# Nanobody substitutions against a Rikenellaceae redoxin domain-containing protein

The target was a redoxin domain-containing protein from a Rikenellaceae bacterium.

Target sequence: MKRNILITLLLLLTAFAARAQEIVIGERVPDLRPTEWLGAAPAEDDRRATLVVFYHTESQPCVEALPQLDRLARGLKDVRLIVVAMEPKERIAPSLAKYMSAQFYVAIDQSGNAFDSYGIRYVPFGVLVDPKGRAQWIGNPTLATPESLKRNLK

Starting nanobody, numbered sequentially: QVQLQESGGGLEQAGDSLRLSCAASGLTVSTNDMGWFRQAPGKEREFVAYIVSDPGITYYTNSVKGRFTISRDNAKNTVYLQMNSLKPEDTAVYYCARVRGFAPYRGPSAVDYWGQGTQVTVSS

All structures and binding effects here were computed rather than measured, so experiments might show something different.

## The edges of CDR2 and CDR3

The first mutant was S53R+G101S. The binder's S53, in CDR2, only grazed target R121, and G101, in CDR3, had a similarly faint contact with target I120. The mutant was predicted to bind more weakly and was dropped. S101 formed a hydrogen bond to target D116, but R53 lay against target R121, where repulsion between the positive charges may have outweighed that gain. Binder Y105 also moved from target M86 to E58.

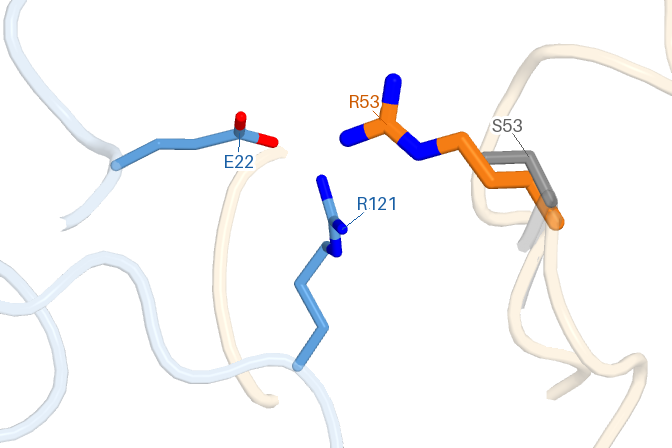
S53R beside target E22 and R121, with the old side chain gray, the new one orange and target residues blue. Each close-up shows one of several predicted models, with close polar atoms joined by dashes; the discussion ignores those that don't recur across predictions.

In V29L+Y105F, the binder's V29, in CDR1, had made no lasting contact, while Y105, in CDR3, had rested on target M86. The pair was predicted to be neutral and was not kept. L29 stayed out of the interface, and F105 lay against target H56 and M86. The tyrosine hydroxyl therefore seemed dispensable.

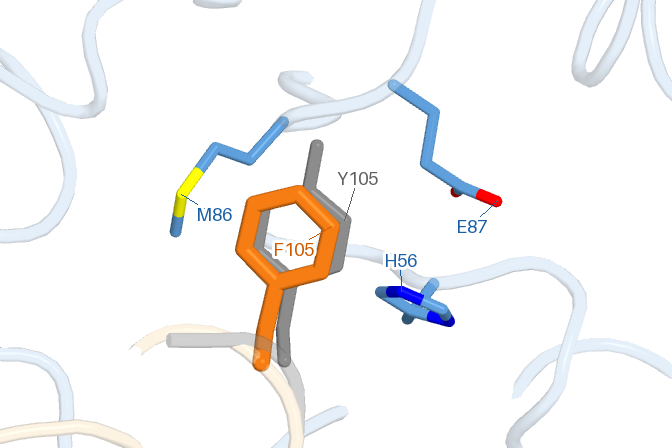
Y105F with target H56, M86 and E87.

D54E+Y105F again replaced the tyrosine on target M86, along with a CDR2 aspartate that brushed target R121 and Y122. Predicted binding was about the same, so the starting design remained the best so far. F105 again met target H56 and M86. E54 kept the negative charge, but its extra length brought no firmer contact.

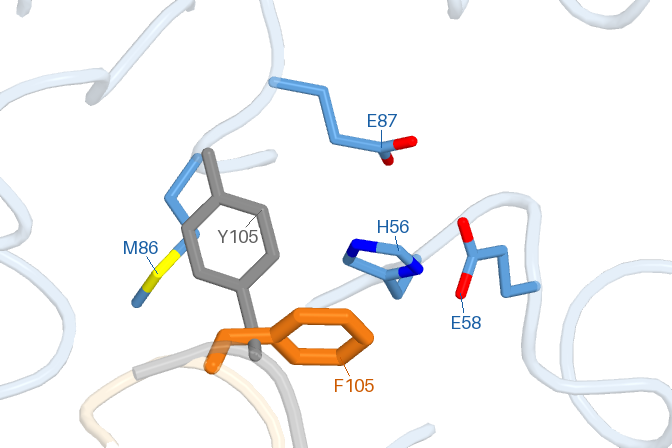
Y105F with target H56, E58, M86 and E87.

## CDR2 and the CDR3 tip around target R121 and Y122

D54E+P55E altered the same marginal aspartate and the neighboring proline, which sat against target Y122. The modelled interface neither improved nor deteriorated, and the mutant was set aside. E54 had no persistent contact, whereas E55 kept the contact with Y122 and formed a salt bridge to target R121. Binder R106 also settled against target D116. The new bridge may have only repaid the cost of taking a charged group partly out of water.

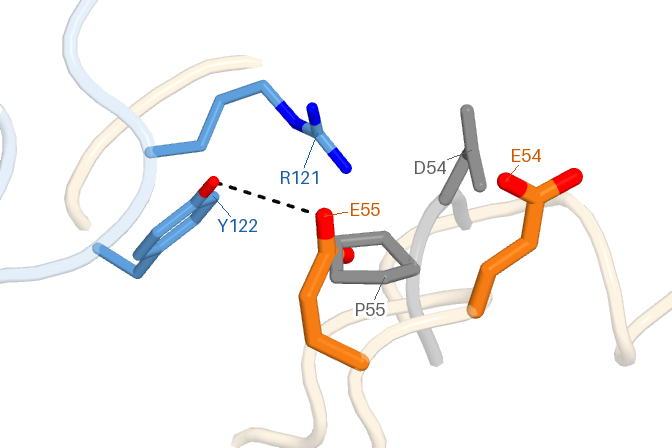
D54E and P55E next to target R121 and Y122.

V52E replaced a CDR2 valine that nestled against both target R121 and Y122. This mutant was a far poorer predicted binder, and no reliable binding arrangement emerged. Although an arginine was close by, the position probably lay too deep against the tyrosine ring to accommodate a carboxylate.

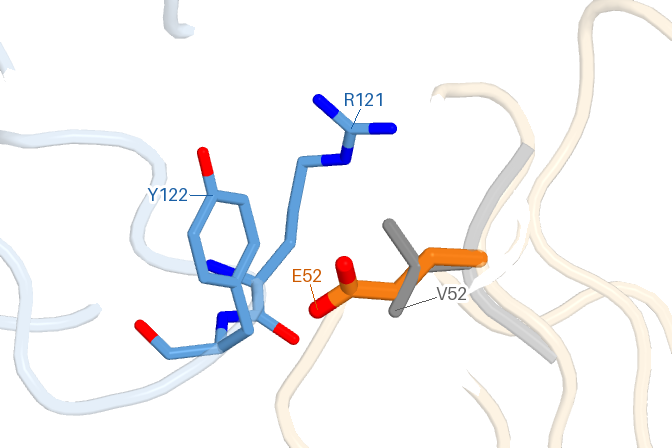
V52E near target R121 and Y122, with the mutant superimposed on the earlier design's pose.

P55V+F102M changed the proline on target Y122 and a CDR3 phenylalanine that touched target H56, Y122 and V123. It was predicted to bind more tightly and became the best design so far. The nanobody shifted on the target, with V55 still on Y122. M102 reached target M86, F115, I120, R121, Y122 and V123, and its backbone formed a hydrogen bond with that of R121.

Elsewhere, binder D54 gained a salt bridge to target R121, Y59 lost its hydrogen bond to the target V123 backbone, and Y105 exchanged target M86 for E58. A flexible methionine may have fitted this largely hydrophobic patch better than a rigid ring, although neither substitution was tried alone.

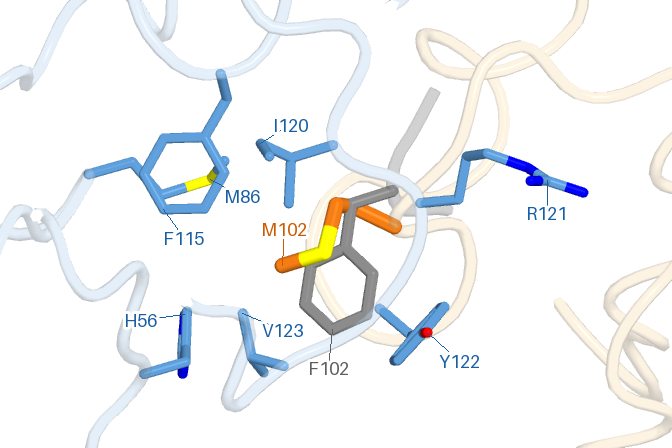
F102M among target H56, M86, F115, I120, R121, Y122 and V123.

## The flanks and center of the site

Y59F+R106N was built on that design. The binder's Y59, in CDR2, leaned on target Y122, and R106, in CDR3, touched target M86 and formed a salt bridge with D116. The pair was predicted to be strongly deleterious, leaving no dependable model of the complex. Asparagine lacks the reach and charge needed for the bridge, while phenylalanine lacks the hydroxyl that had probably bonded to target V123 in the starting design. Either loss could have mattered.

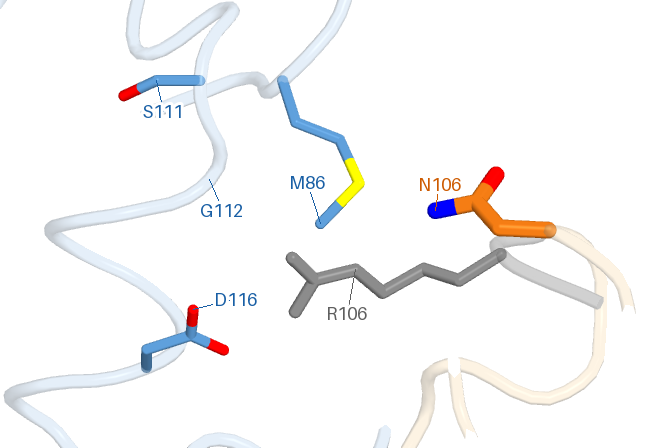
R106N near target M86, S111, G112 and D116, with the mutant overlaid on the earlier design's pose.

M102S replaced only the methionine that spanned target M86, F115 and the stretch from I120 to V123. The mutant was predicted to bind much more weakly and could not be placed on the target with confidence. A small, polar serine presumably left that hydrophobic surface uncovered.

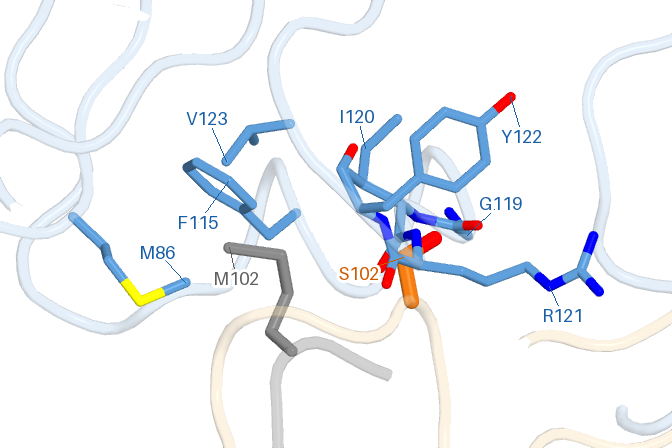
M102S near target M86, F115, G119, I120, R121, Y122 and V123, with the mutant overlaid on the earlier design's pose.

M102I exchanged the same methionine, with its broad contacts and its backbone hydrogen bond to target R121, for a branched side chain. The modelled interface improved greatly, and this became the best design so far, carrying V55 and I102. The isoleucine lay against target R121, Y122 and V123, and its backbone now bonded to that of target I120.

Binder Y59 recovered its hydrogen bond to the target V123 backbone, Y105 returned from target E58 to M86, and R106 gained a hydrogen bond to the target S111 backbone. Isoleucine covered less of the target than methionine had, so its advantage probably came from a compact fit that let the surrounding residues seat well.

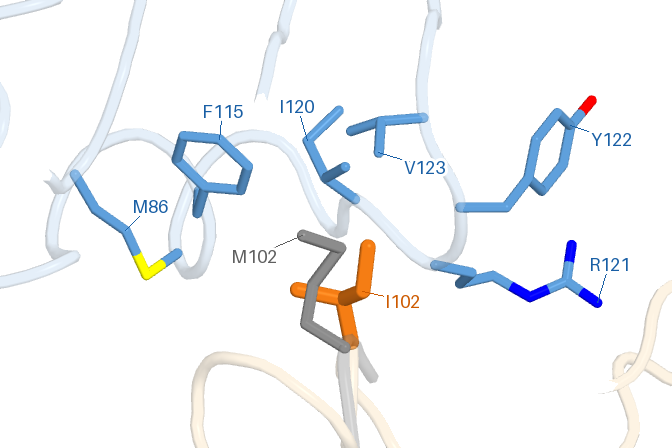
M102I with target M86, F115, I120, R121, Y122 and V123.

## The side chains surrounding target Y122

V52I+I57S altered two CDR2 residues that both pressed on target Y122. The result was a much poorer predicted binder than the design carrying V55 and I102. I52 touched target R121 and Y122, but S57 no longer held any contact. Binder Y59 and I102 lost their hydrogen bonds to the target backbone, I102 slid from target V123 toward M86, and Y105 picked up V123. Added bulk at position 52, lost hydrophobic cover at 57, or both may have unsettled the fit.

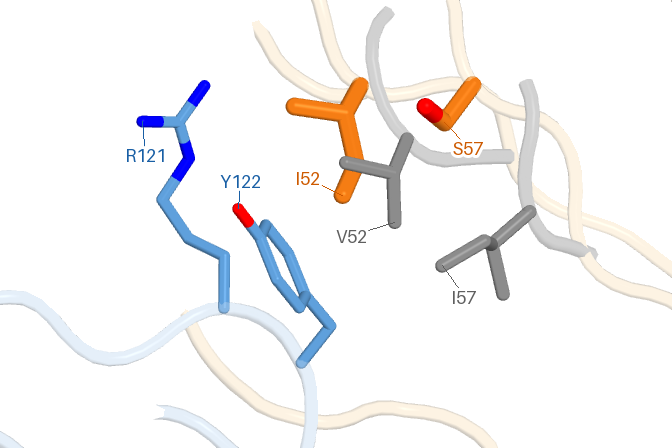
V52I and I57S beside target R121 and Y122.

R100H+I102F changed a CDR3 arginine that skimmed target Q21 and the isoleucine that lay on target R121, Y122 and V123 and bonded to the I120 backbone. The modelled interface deteriorated sharply. H100 touched target A20, while F102 kept the isoleucine's packing partners and added target F115, but lost the backbone hydrogen bond. The larger ring may have held the two backbones apart, though the histidine could also have contributed.

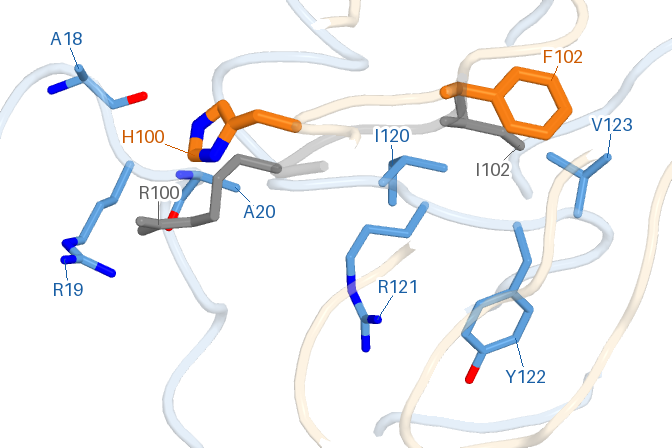
R100H and I102F with target A18, R19, A20, I120, R121, Y122 and V123.

In V52P+Y59I, both original binder residues had touched target Y122, and Y59 had also bonded to the target V123 backbone. Predicted binding was far weaker, with no trustworthy placement of the nanobody. Isoleucine cannot supply the tyrosine's side-chain hydrogen bond, and proline may have distorted the strand leading into the CDR2 turn.

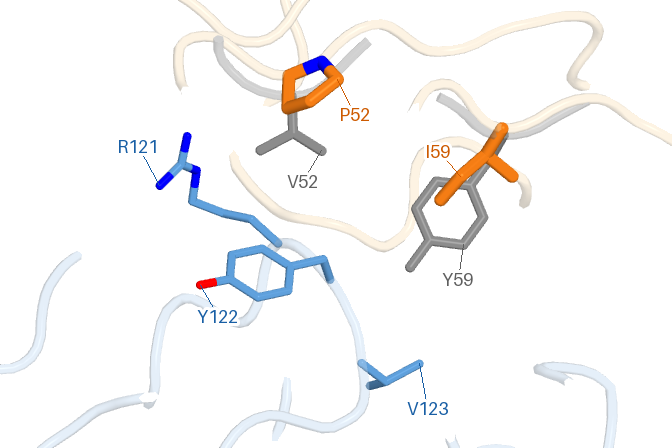
V52P and Y59I near target R121, Y122 and V123, with the mutant superimposed on the earlier design's pose.

Y59L+Y105T removed two binder tyrosines: Y59, with its contacts to target Y122 and V123, and Y105, which covered target H56 and M86. The combination was predicted to be highly deleterious and gave no convincing complex. Both replacements were smaller and non-aromatic, so contact was probably lost on both sides of I102, in shares that could not be separated.

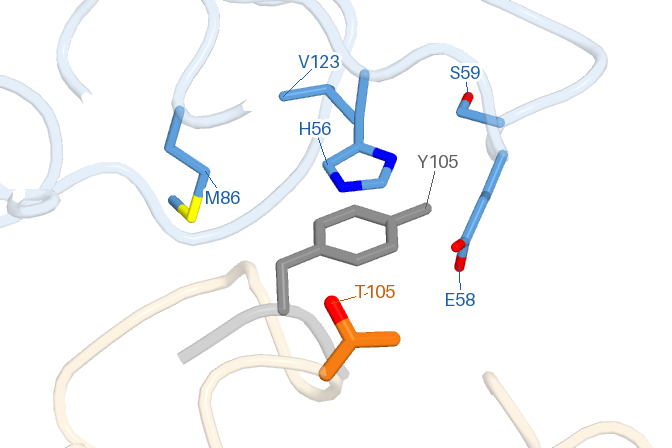
Y105T near target H56, E58, S59, M86 and V123, with the mutant overlaid on the earlier design's pose.

## CDR1 and the sides of CDR3

D33I replaced the CDR1 aspartate that formed a salt bridge with target R121. This substitution alone was predicted to weaken binding greatly, and the bound position became uncertain. Isoleucine offers neither charge nor hydrogen-bond acceptors in its side chain, so it probably deprived the arginine of a key partner.

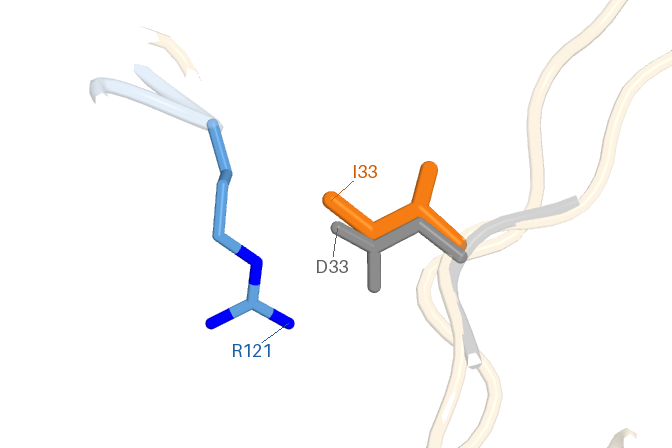
D33I near target R121, with the mutant overlaid on the earlier design's pose.

R100N changed only the binder arginine at the fringe of target Q21. It was predicted to be neutral and was not carried forward. N100 made the same glancing contact, suggesting that this position needed neither length nor positive charge. That made F102 the likelier cause of the loss with R100H+I102F, although histidine itself was never tried alone.

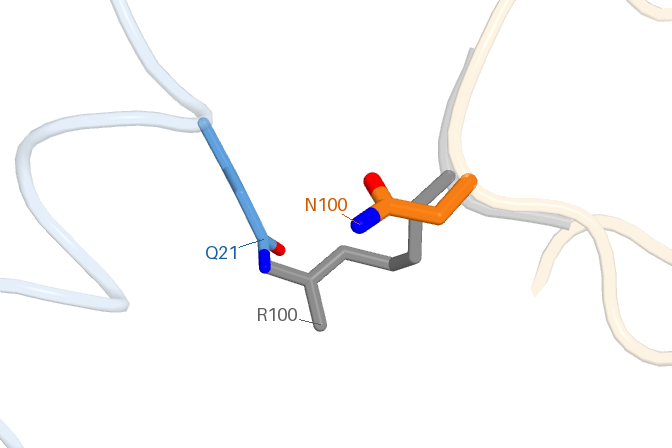
R100N beside target Q21.

I102V+Y105H shortened the binder isoleucine that engaged target I120 through V123 and replaced the tyrosine on target H56 and M86. The mutant was predicted to bind far more weakly. V102 touched target I120, R121 and Y122 but lost V123 and the backbone hydrogen bond, and H105 retained only target H56. The smaller side chains seemed to leave the hydrophobic V123 and M86 poorly covered.

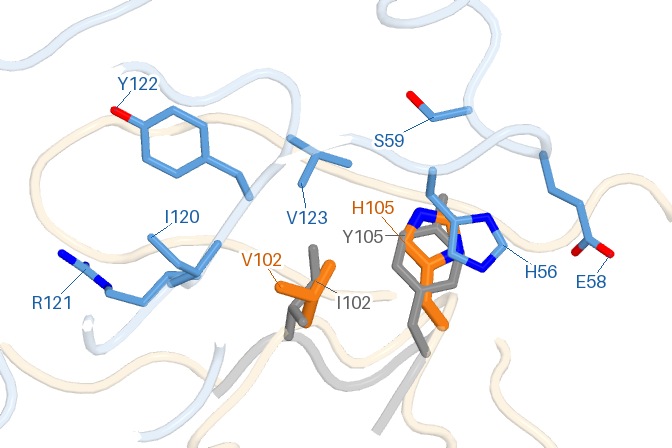
I102V and Y105H with target H56, E58, S59, I120, R121, Y122 and V123.

## The backbone and side chain of target R121

Y50L+V55G changed two CDR2 residues: Y50, which formed a hydrogen bond to the target R121 backbone, and V55, which rested on target Y122. The modelled interface deteriorated severely, and no well-defined complex remained. Leucine could not preserve the hydrogen bond, and glycine removed the side chain from Y122 while possibly loosening the loop. Either could explain the result.

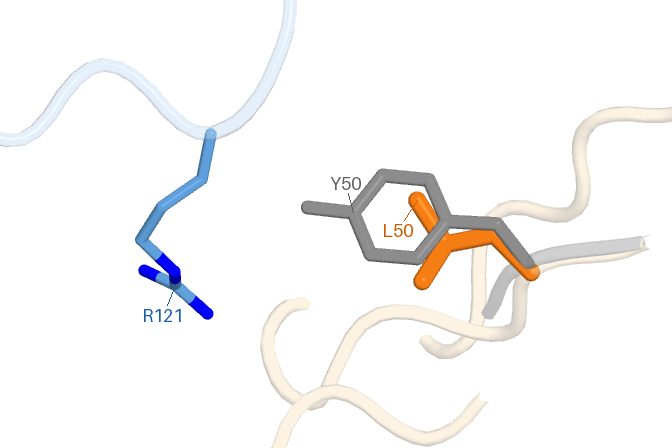
Y50L near target R121, with the mutant superimposed on the earlier design's pose.

D33Y put an aromatic ring in place of the binder aspartate paired with target R121. It too was a far poorer predicted binder, without a credible bound arrangement. Tyrosine can stack with arginine, but it is uncharged and much larger than aspartate. Together with D33I, this suggested that the position relied on the salt bridge.

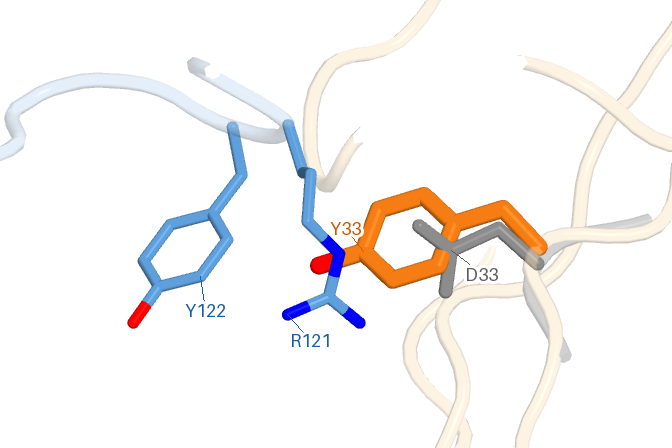
D33Y near target R121 and Y122, with the mutant overlaid on the earlier design's pose.

## What the target wants from a binder

The best design overall differed from the start by P55V+F102I, reached by way of methionine at position 102. It was a far better predicted binder than the starting nanobody, and its interface was modelled with confidence.

Final sequence: QVQLQESGGGLEQAGDSLRLSCAASGLTVSTNDMGWFRQAPGKEREFVAYIVSDVGITYYTNSVKGRFTISRDNAKNTVYLQMNSLKPEDTAVYYCARVRGIAPYRGPSAVDYWGQGTQVTVSS

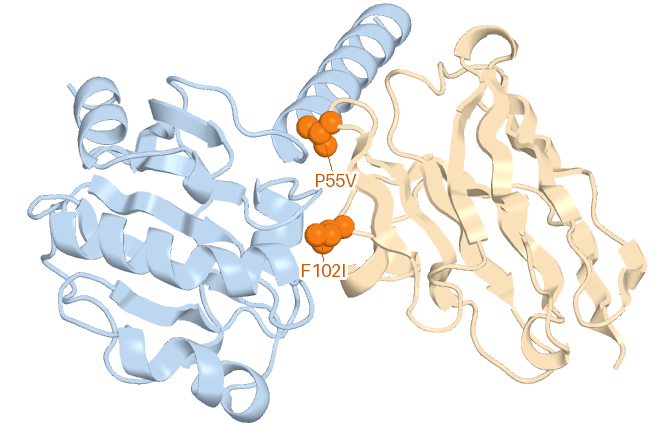
The final complex, with the target pale blue, the binder pale orange and the side chains that differ from the start as orange spheres.

The predictions favored a binder that gripped the target loop from I120 to V123. Target R121 called for acidic and polar partners, with salt bridges from binder D33 and D54 and a hydrogen bond from S53. Target Y122 was enclosed by the binder's hydrophobic V52, V55 and I57 and the ring of Y59. The loop's backbone was held by hydrogen bonds from binder Y50, Y59 and I102.

At binder position 102, a medium-sized hydrophobic side chain was favored, with isoleucine well ahead of methionine and serine far behind. Phenylalanine and valine fared poorly, though only in combination with other substitutions. Beside this center, the favored designs kept a large aromatic residue at 105 over target H56 and M86, and an arginine at 106 reaching target D116 and the S111 backbone. Binder positions 29 and 100 tolerated leucine and asparagine without predicted gain.

The clearest things to avoid were losing the acid at binder position 33, placing one at 52, and putting a small polar residue at 102. Paired substitutions also argued, less directly, against a positive charge at 53, trimming the side chains around target Y122, and replacing Y50, Y59 or R106.